User: The target is the hydrogenase maturation peptidase HycI from Methanobacteriales.

Target sequence: MLKKKLDDFLTDCRRLLVLTVGNELRGDDGLGPYLASLLREPLTGMGHVLIDAGTVPENFTGSIRKEKPSHILIVDAVQMEAEPGTSGFIERERISEYSISTHAMPISFLVKYLEEQGDYRIALIGIQPENLEFGRGLSPRVEGAVHELASLILKALES

Starting antibody Fv, with heavy (HC) and light (LC) chains each numbered sequentially: VH: QVQLKESGPGLVAPSQSLSITCTVSGFSLRYYAVHWVRQPPGKGLEWLGVIELSNITTYNSALMSRVSISKDNSKSQVFLKMKSLQTDDTAMYYCARMISENGSGDRYFDYWGQGTSVTVSS VL: QAVVTQESALTTSPGETVTLTCRSSTGAVTTSHLANWVQEKPDHLFTGLIGGTSKRVPGVPARFSGSLIGDKAALTITGAQTEDEAIYFCALYYNRVLVFGGGTKLTVL

Predicted complex (target, then binder):
Amino acid sequence: MLKKKLDDFLTDCRRLLVLTVGNELRGDDGLGPYLASLLREPLTGMGHVLIDAGTVPENFTGSIRKEKPSHILIVDAVQMEAEPGTSGFIERERISEYSISTHAMPISFLVKYLEEQGDYRIALIGIQPENLEFGRGLSPRVEGAVHELASLILKALES
Amino acid sequence: QVQLKESGPGLVAPSQSLSITCTVSGFSLRYYAVHWVRQPPGKGLEWLGVIELSNITTYNSALMSRVSISKDNSKSQVFLKMKSLQTDDTAMYYCARMISENGSGDRYFDYWGQGTSVTVSS
Amino acid sequence: QAVVTQESALTTSPGETVTLTCRSSTGAVTTSHLANWVQEKPDHLFTGLIGGTSKRVPGVPARFSGSLIGDKAALTITGAQTEDEAIYFCALYYNRVLVFGGGTKLTVL
Repeated sequence: MLKKKLDDFLTDCRRLLVLTVGNELRGDDGLGPYLASLLREPLTGMGHVLIDAGTVPENFTGSIRKEKPSHILIVDAVQMEAEPGTSGFIERERISEYSISTHAMPISFLVKYLEEQGDYRIALIGIQPENLEFGRGLSPRVEGAVHELASLILKALES
Repeated sequence: QVQLKESGPGLVAPSQSLSITCTVSGFSLRYYAVHWVRQPPGKGLEWLGVIELSNITTYNSALMSRVSISKDNSKSQVFLKMKSLQTDDTAMYYCARMISENGSGDRYFDYWGQGTSVTVSS
Repeated sequence: QAVVTQESALTTSPGETVTLTCRSSTGAVTTSHLANWVQEKPDHLFTGLIGGTSKRVPGVPARFSGSLIGDKAALTITGAQTEDEAIYFCALYYNRVLVFGGGTKLTVL
């Protein structure tokens, strides 16, 4: 399911921008920064872009516009009432339905702002966190989900 | 078909270093983690470490001062290096692929190499 | 460092249900330990069976199932077959570090 939705999303992708969000000091909220560490080199080598926005993705709208992506994929911890490590593809129309665990600004506001600035296809992938405690690393199930997601993105772009 | 195959020196003198190569086929190291595991004669398995798709490594804490894992994606090879060998490092050495699928975050081993025997003896 | 403990040996018969267990020295085994089960057959033939506590590796027969039972991870073989005679290892994650148990030799008579 996730694989098919990601493949469909990336149809006609000329330039993907992956926007990772999260606080690496807060347990599973570090999943975005961890994904960034896995993807930065291979994405750049394929002519795609990774922006690790930390907890302030709204500060990167100018950088996003400058990169001129065809597609923007936002990755963040999302409370989905699912087992920890569950990944979900959240279509643009449903982004406002989901609780985003650690941001001062709702992701839906950022997405609306980006849509006003350019013709982007935008989606969110959320991963269900288990633990958001300060000073902990990723839980094993969330780390497994990040590795799976990294592999799926790279496979989708190379096909 | 997915395959992993280990190649090593067979015999090593004490205090010397070990290099083992895991050659993979049927998949790309760009997408999958590879683990190293050893089995001393008549004993159980001991995890040595992992290299992730991104070259991030994690090691068994008891061995981390002696173990190094690296890879060359273009050659489909993963390398285990281990220094300061002693006789209790005698074991079969295996590489194994770890995978996670279907958005669950559950990681599992699927394919293992046949192993290569390393004997540390004077 | 954590110690993972398994039965050293178990005996069963064809058609019987047998359960192997995997205990952690640090306390109860939870889904966060991502329990893995691996089978070793003669000539060092290793095959993955289960990961993430209960996720069967594709191609593994349905008679193999993984679960948590009490404080332990468990591998259950429902309707054991003679070819199931093997050594079975569990492995538990402790954050990013993986620890194997000592292995259980299953004899099918």

Reply: All structures and binding outcomes here are computed predictions, not measurements.

User: The first candidate is HC p.Ser100Ala, in CDR-H3. The serine hydrogen-bonds to the target's Glu148. What happens?

Reply: Predicted affinity falls sharply, and no reliable pose emerges. Alanine lacks the hydroxyl, so the bond to that carboxylate probably matters.

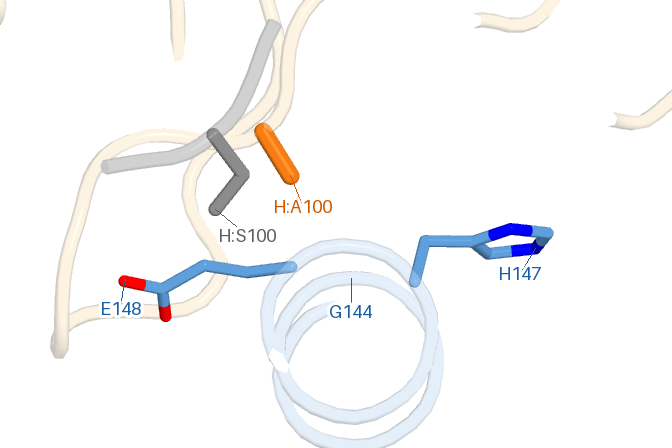
HC p.Ser100Ala near target Gly144, His147 and Glu148, with the old side chain gray, the new one orange and target residues blue. These views use one predicted model apiece and draw its polar contacts as dashes; the text counts only contacts that most of the models share.

User: What about HC p.Ser104Arg, in the same loop? This serine only grazes target Pro84, Gly85, Thr86, Arg141 and Glu148.

Reply: It is predicted to bind better and becomes the parent sequence. Arginine merely brushes the same residues, but HC Ser100 now packs against target Glu148, the HC Gly105 backbone hydrogen-bonds to that glutamate, and LC Thr31 rests against target Arg141. The benefit may be indirect, through a better-seated loop.

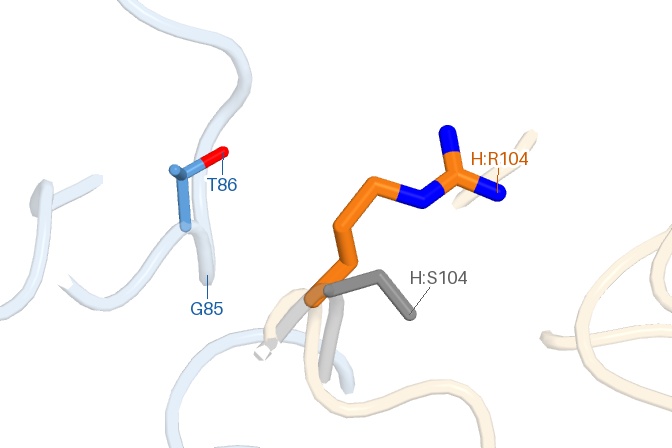
HC p.Ser104Arg beside target Gly85 and Thr86.

User: And HC p.Ser54Asn, in CDR-H2, where serine lies against target Leu38?

Reply: This candidate comes out far behind in the prediction, without a dependable pose. The larger, polar amide may fit poorly beside a leucine.

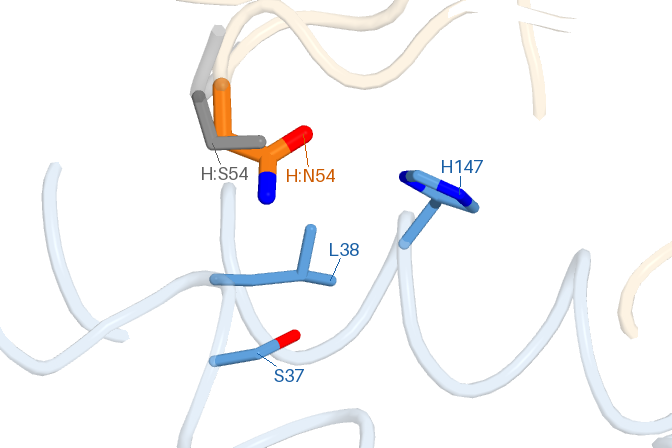
HC p.Ser54Asn with target Ser37, Leu38 and His147.

User: In CDR-L1, leucine packs against target Pro140 and Arg141. How does LC p.Leu34Tyr fare?

Reply: It is predicted to bind much worse, and its placement is uncertain. A long, rigid ring may not suit the surface that leucine covers.

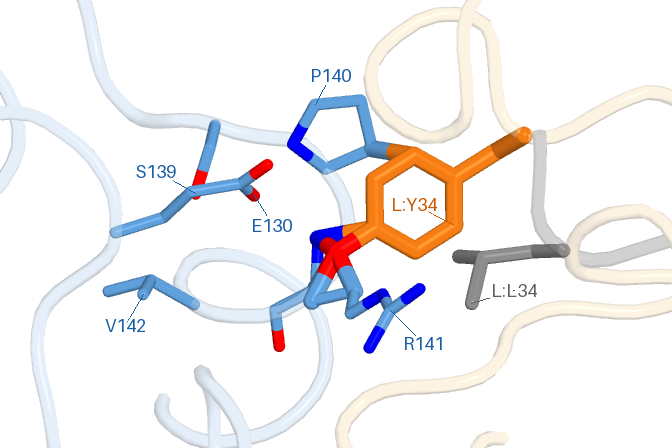
LC p.Leu34Tyr amid target Glu130, Ser139, Pro140, Arg141 and Val142.

User: Next is HC p.Tyr32Asp, in CDR-H1. The tyrosine hydrogen-bonds to target Lys155.

Reply: Predicted affinity rises, so this replacement joins HC Arg104 in the parent sequence. Aspartate forms a salt bridge with Lys155, and that charge pairing is the likely reason. The HC Arg104 backbone also gains a hydrogen bond to target Glu148, and HC Glu52 no longer crowds the like charge of target Glu143.

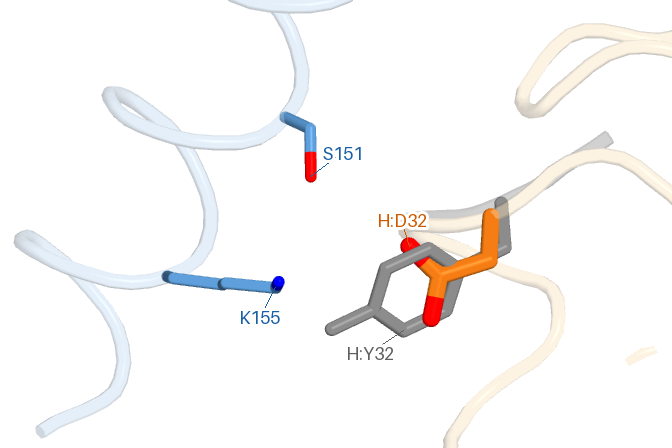
HC p.Tyr32Asp with target Ser151 and Lys155.

User: What does LC p.Leu34Tyr do on this new parent sequence, where leucine still meets target Pro140 and Arg141?

Reply: Again it lands far behind in the prediction. This time there is a pose, with tyrosine against the same residues. HC Arg104 gains a salt bridge to target Glu83 but loses its backbone bond to Glu148. The HC Asp32 bridge to target Lys155 also goes, as does a hydrogen bond from LC Thr31 to target Arg141. The ring plausibly nudges the whole antibody out of position.

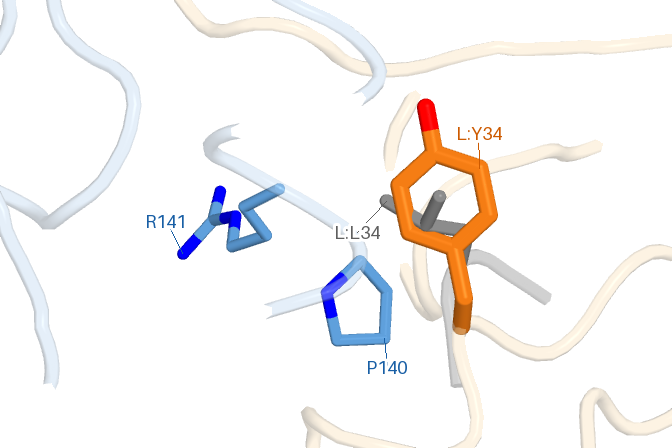
LC p.Leu34Tyr against target Pro140 and Arg141.

User: HC Glu101, in CDR-H3, forms a salt bridge with target Lys155. What follows from HC p.Glu101Lys?

Reply: Predicted affinity drops steeply, leaving no trustworthy pose. Reversing the charge probably turns attraction to Lys155 into repulsion.

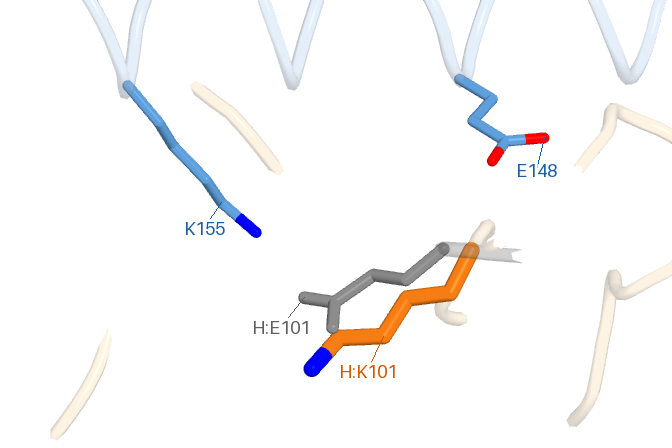
HC p.Glu101Lys, laid onto the parent sequence's pose, with target Glu148 and Lys155.

User: And HC p.Arg30Tyr? That CDR-H1 arginine makes a salt bridge with target Glu158.

Reply: The prediction is about level, so the parent sequence stays. Tyrosine loses the bridge and only skims target Leu154. Meanwhile HC Leu53 packs against target Leu38, HC Ser54 hydrogen-bonds to that leucine's backbone, and the HC Glu101 backbone bonds to target Glu148. Either these gains compensate or the bridge contributes little.

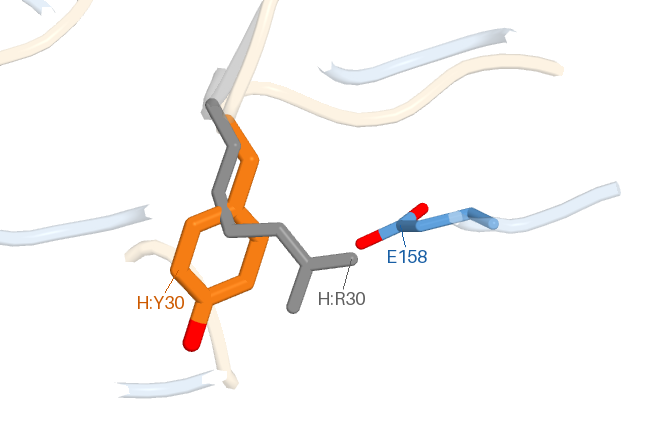
HC p.Arg30Tyr near target Glu158.

User: Back at the serine beside target Leu38, how does HC p.Ser54Phe do?

Reply: It is predicted to bind worse. The ring reaches target Leu38, Pro42 and Leu154, but its neighbors shift. HC Tyr31 trades its backbone bond to target Ser151 for packing, HC Leu53 moves from target Ala150 to His147, and HC Glu52 stops packing on that histidine. Both replacements here are larger than serine, suggesting that a small residue fits best, although size alone doesn't explain why asparagine fares worse.

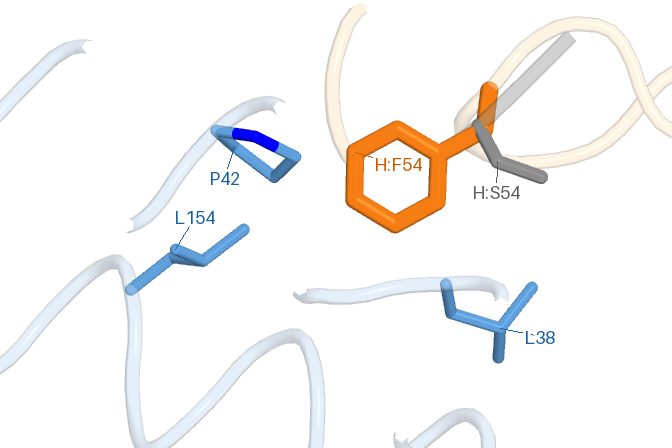
HC p.Ser54Phe among target Leu38, Pro42 and Leu154.

User: Consider HC p.Glu52Pro, in CDR-H2. The glutamate both packs against and hydrogen-bonds to target His147.

Reply: It comes out behind in the prediction. Proline keeps the packing but cannot make that bond. HC Ile56 gains contact with target Ser37, while HC Arg107 bridges to target Glu143 and bonds to the Pro140 backbone. However, HC Asp32, Leu53 and Ser100 lose their respective bridge to target Lys155 and packing on Ser151 and Glu148. The missing bond and a stiffer loop may both contribute.

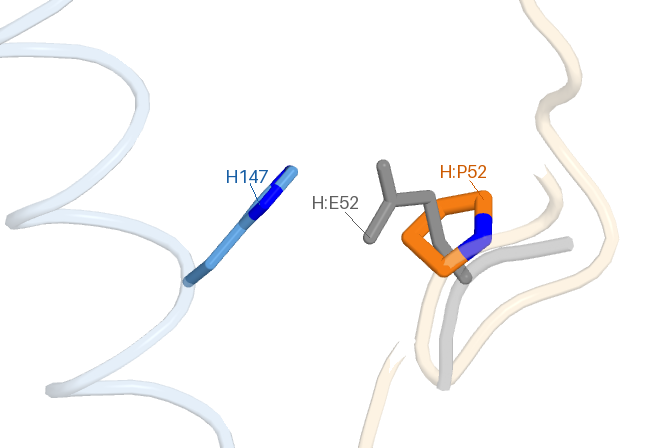
HC p.Glu52Pro beside target His147.

User: Its neighbor, HC Leu53, rests on target Ala150 and Ser151. What about HC p.Leu53Trp?

Reply: Binding is predicted to be far worse, with no convincing pose. Those small residues let leucine sit close to the helix, and tryptophan is probably too bulky to do likewise.

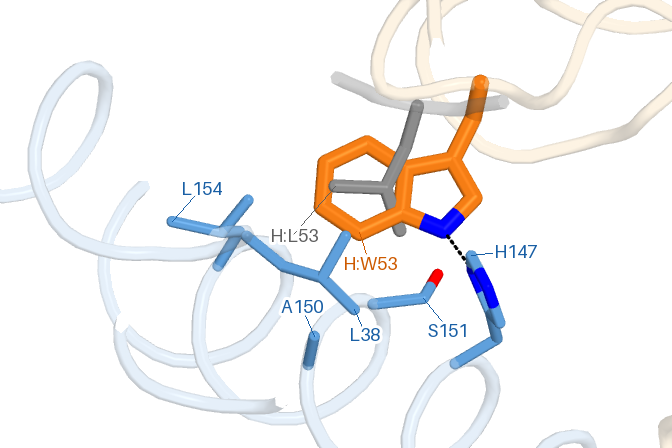
HC p.Leu53Trp with target Leu38, His147, Ala150, Ser151 and Leu154.

User: How about HC p.Arg107Leu, in CDR-H3, where arginine lies across target Gly144?

Reply: Predicted affinity falls a long way, and the complex cannot be placed reliably. That packing alone hardly explains it. Arginine bridges to target Glu143 in the starting design, though not in the parent sequence, so its charge and reach may still matter in this acidic neighborhood.

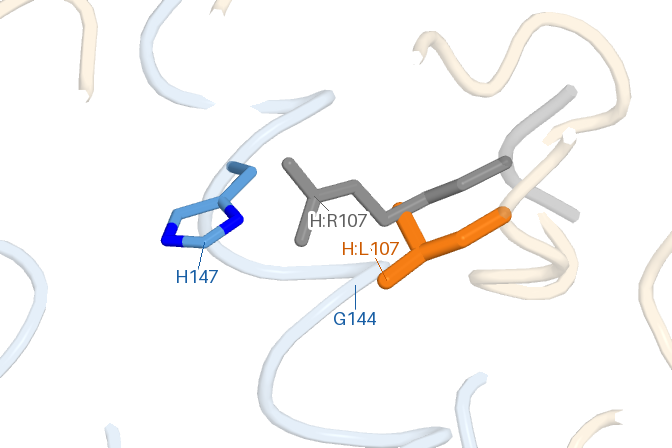
HC p.Arg107Leu near target Gly144 and His147.

User: HC p.Arg30Ser returns to the arginine paired with target Glu158. What is the result?

Reply: Predicted affinity is essentially unchanged, and the parent sequence is kept. Serine has only glancing contact with target Leu154, and HC Glu52 again sits near the like-charged target Glu143. With both tyrosine and serine tolerated, the Glu158 bridge looks dispensable.

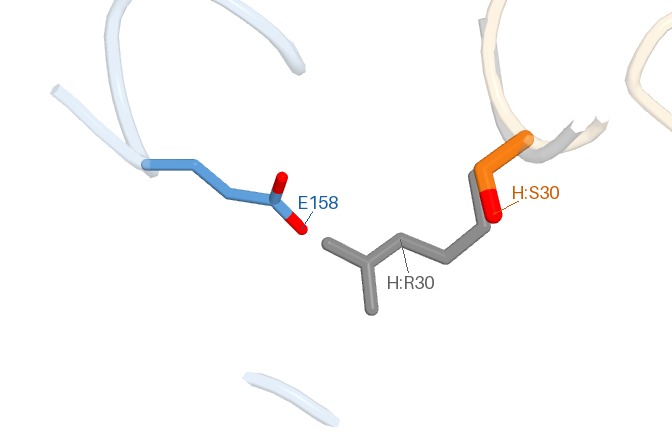
HC p.Arg30Ser near target Glu158.

User: And HC p.Gly103Ile? This CDR-H3 glycine hydrogen-bonds through its backbone to the backbone of target Ser87, and also to Glu148.

Reply: The candidate is predicted to bind much worse and finds no credible pose. Glycine's flexibility and lack of a side chain probably let the loop approach the target's strand, which branched isoleucine would obstruct.

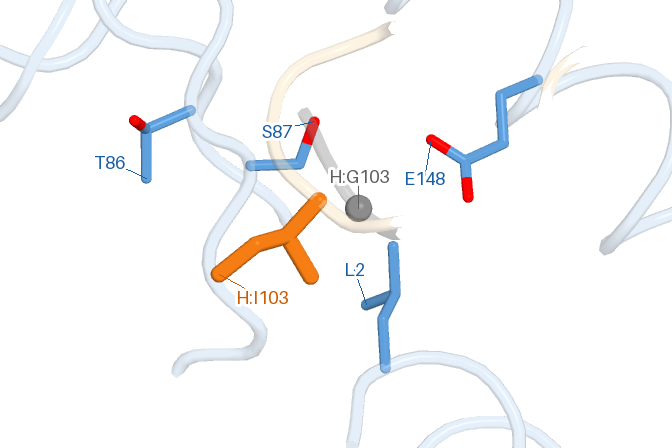
HC p.Gly103Ile with target Leu2, Thr86, Ser87 and Glu148.

User: Which design is best overall?

Reply: The one carrying HC p.Tyr32Asp + p.Ser104Arg. It is predicted to bind far better than the starting design, with moderate confidence in the modelled interface.

Its sequence: VH: QVQLKESGPGLVAPSQSLSITCTVSGFSLRYDAVHWVRQPPGKGLEWLGVIELSNITTYNSALMSRVSISKDNSKSQVFLKMKSLQTDDTAMYYCARMISENGRGDRYFDYWGQGTSVTVSS VL: QAVVTQESALTTSPGETVTLTCRSSTGAVTTSHLANWVQEKPDHLFTGLIGGTSKRVPGVPARFSGSLIGDKAALTITGAQTEDEAIYFCALYYNRVLVFGGGTKLTVL

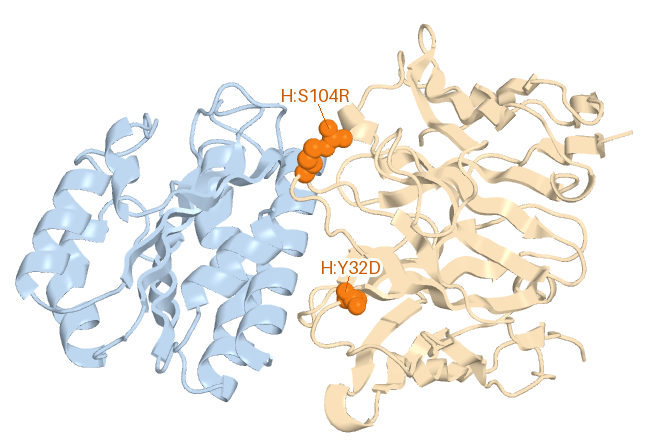
The whole final complex, with the target pale blue, the binder pale orange and the changed side chains as orange spheres.

User: So what does this target want from a binder?

Reply: The predictions favor a close fit along the target helix bearing Glu148 and Lys155. Glu148 is the hub, accepting hydrogen bonds from HC Ser100 and the backbone of HC Asn102 through Gly105. Keep the hydroxyl at HC 100, glycine at HC 103, and arginine at HC 104 and 107. Target Lys155 is best met by acidic side chains at HC 32 and 101, and His147 by a hydrogen-bonding partner such as HC Glu52.

Packing sites favor modest size, with leucine at HC 53 and LC 34 and serine at HC 54. HC Tyr31, LC Thr31, LC Ser32 and LC Arg96 also contact the target but are untested, while HC 30 tolerates change. The predictions argue against large rings at those packing sites, a positive charge facing Lys155, proline at HC 52, and a branched side chain where CDR-H3 meets target Ser87.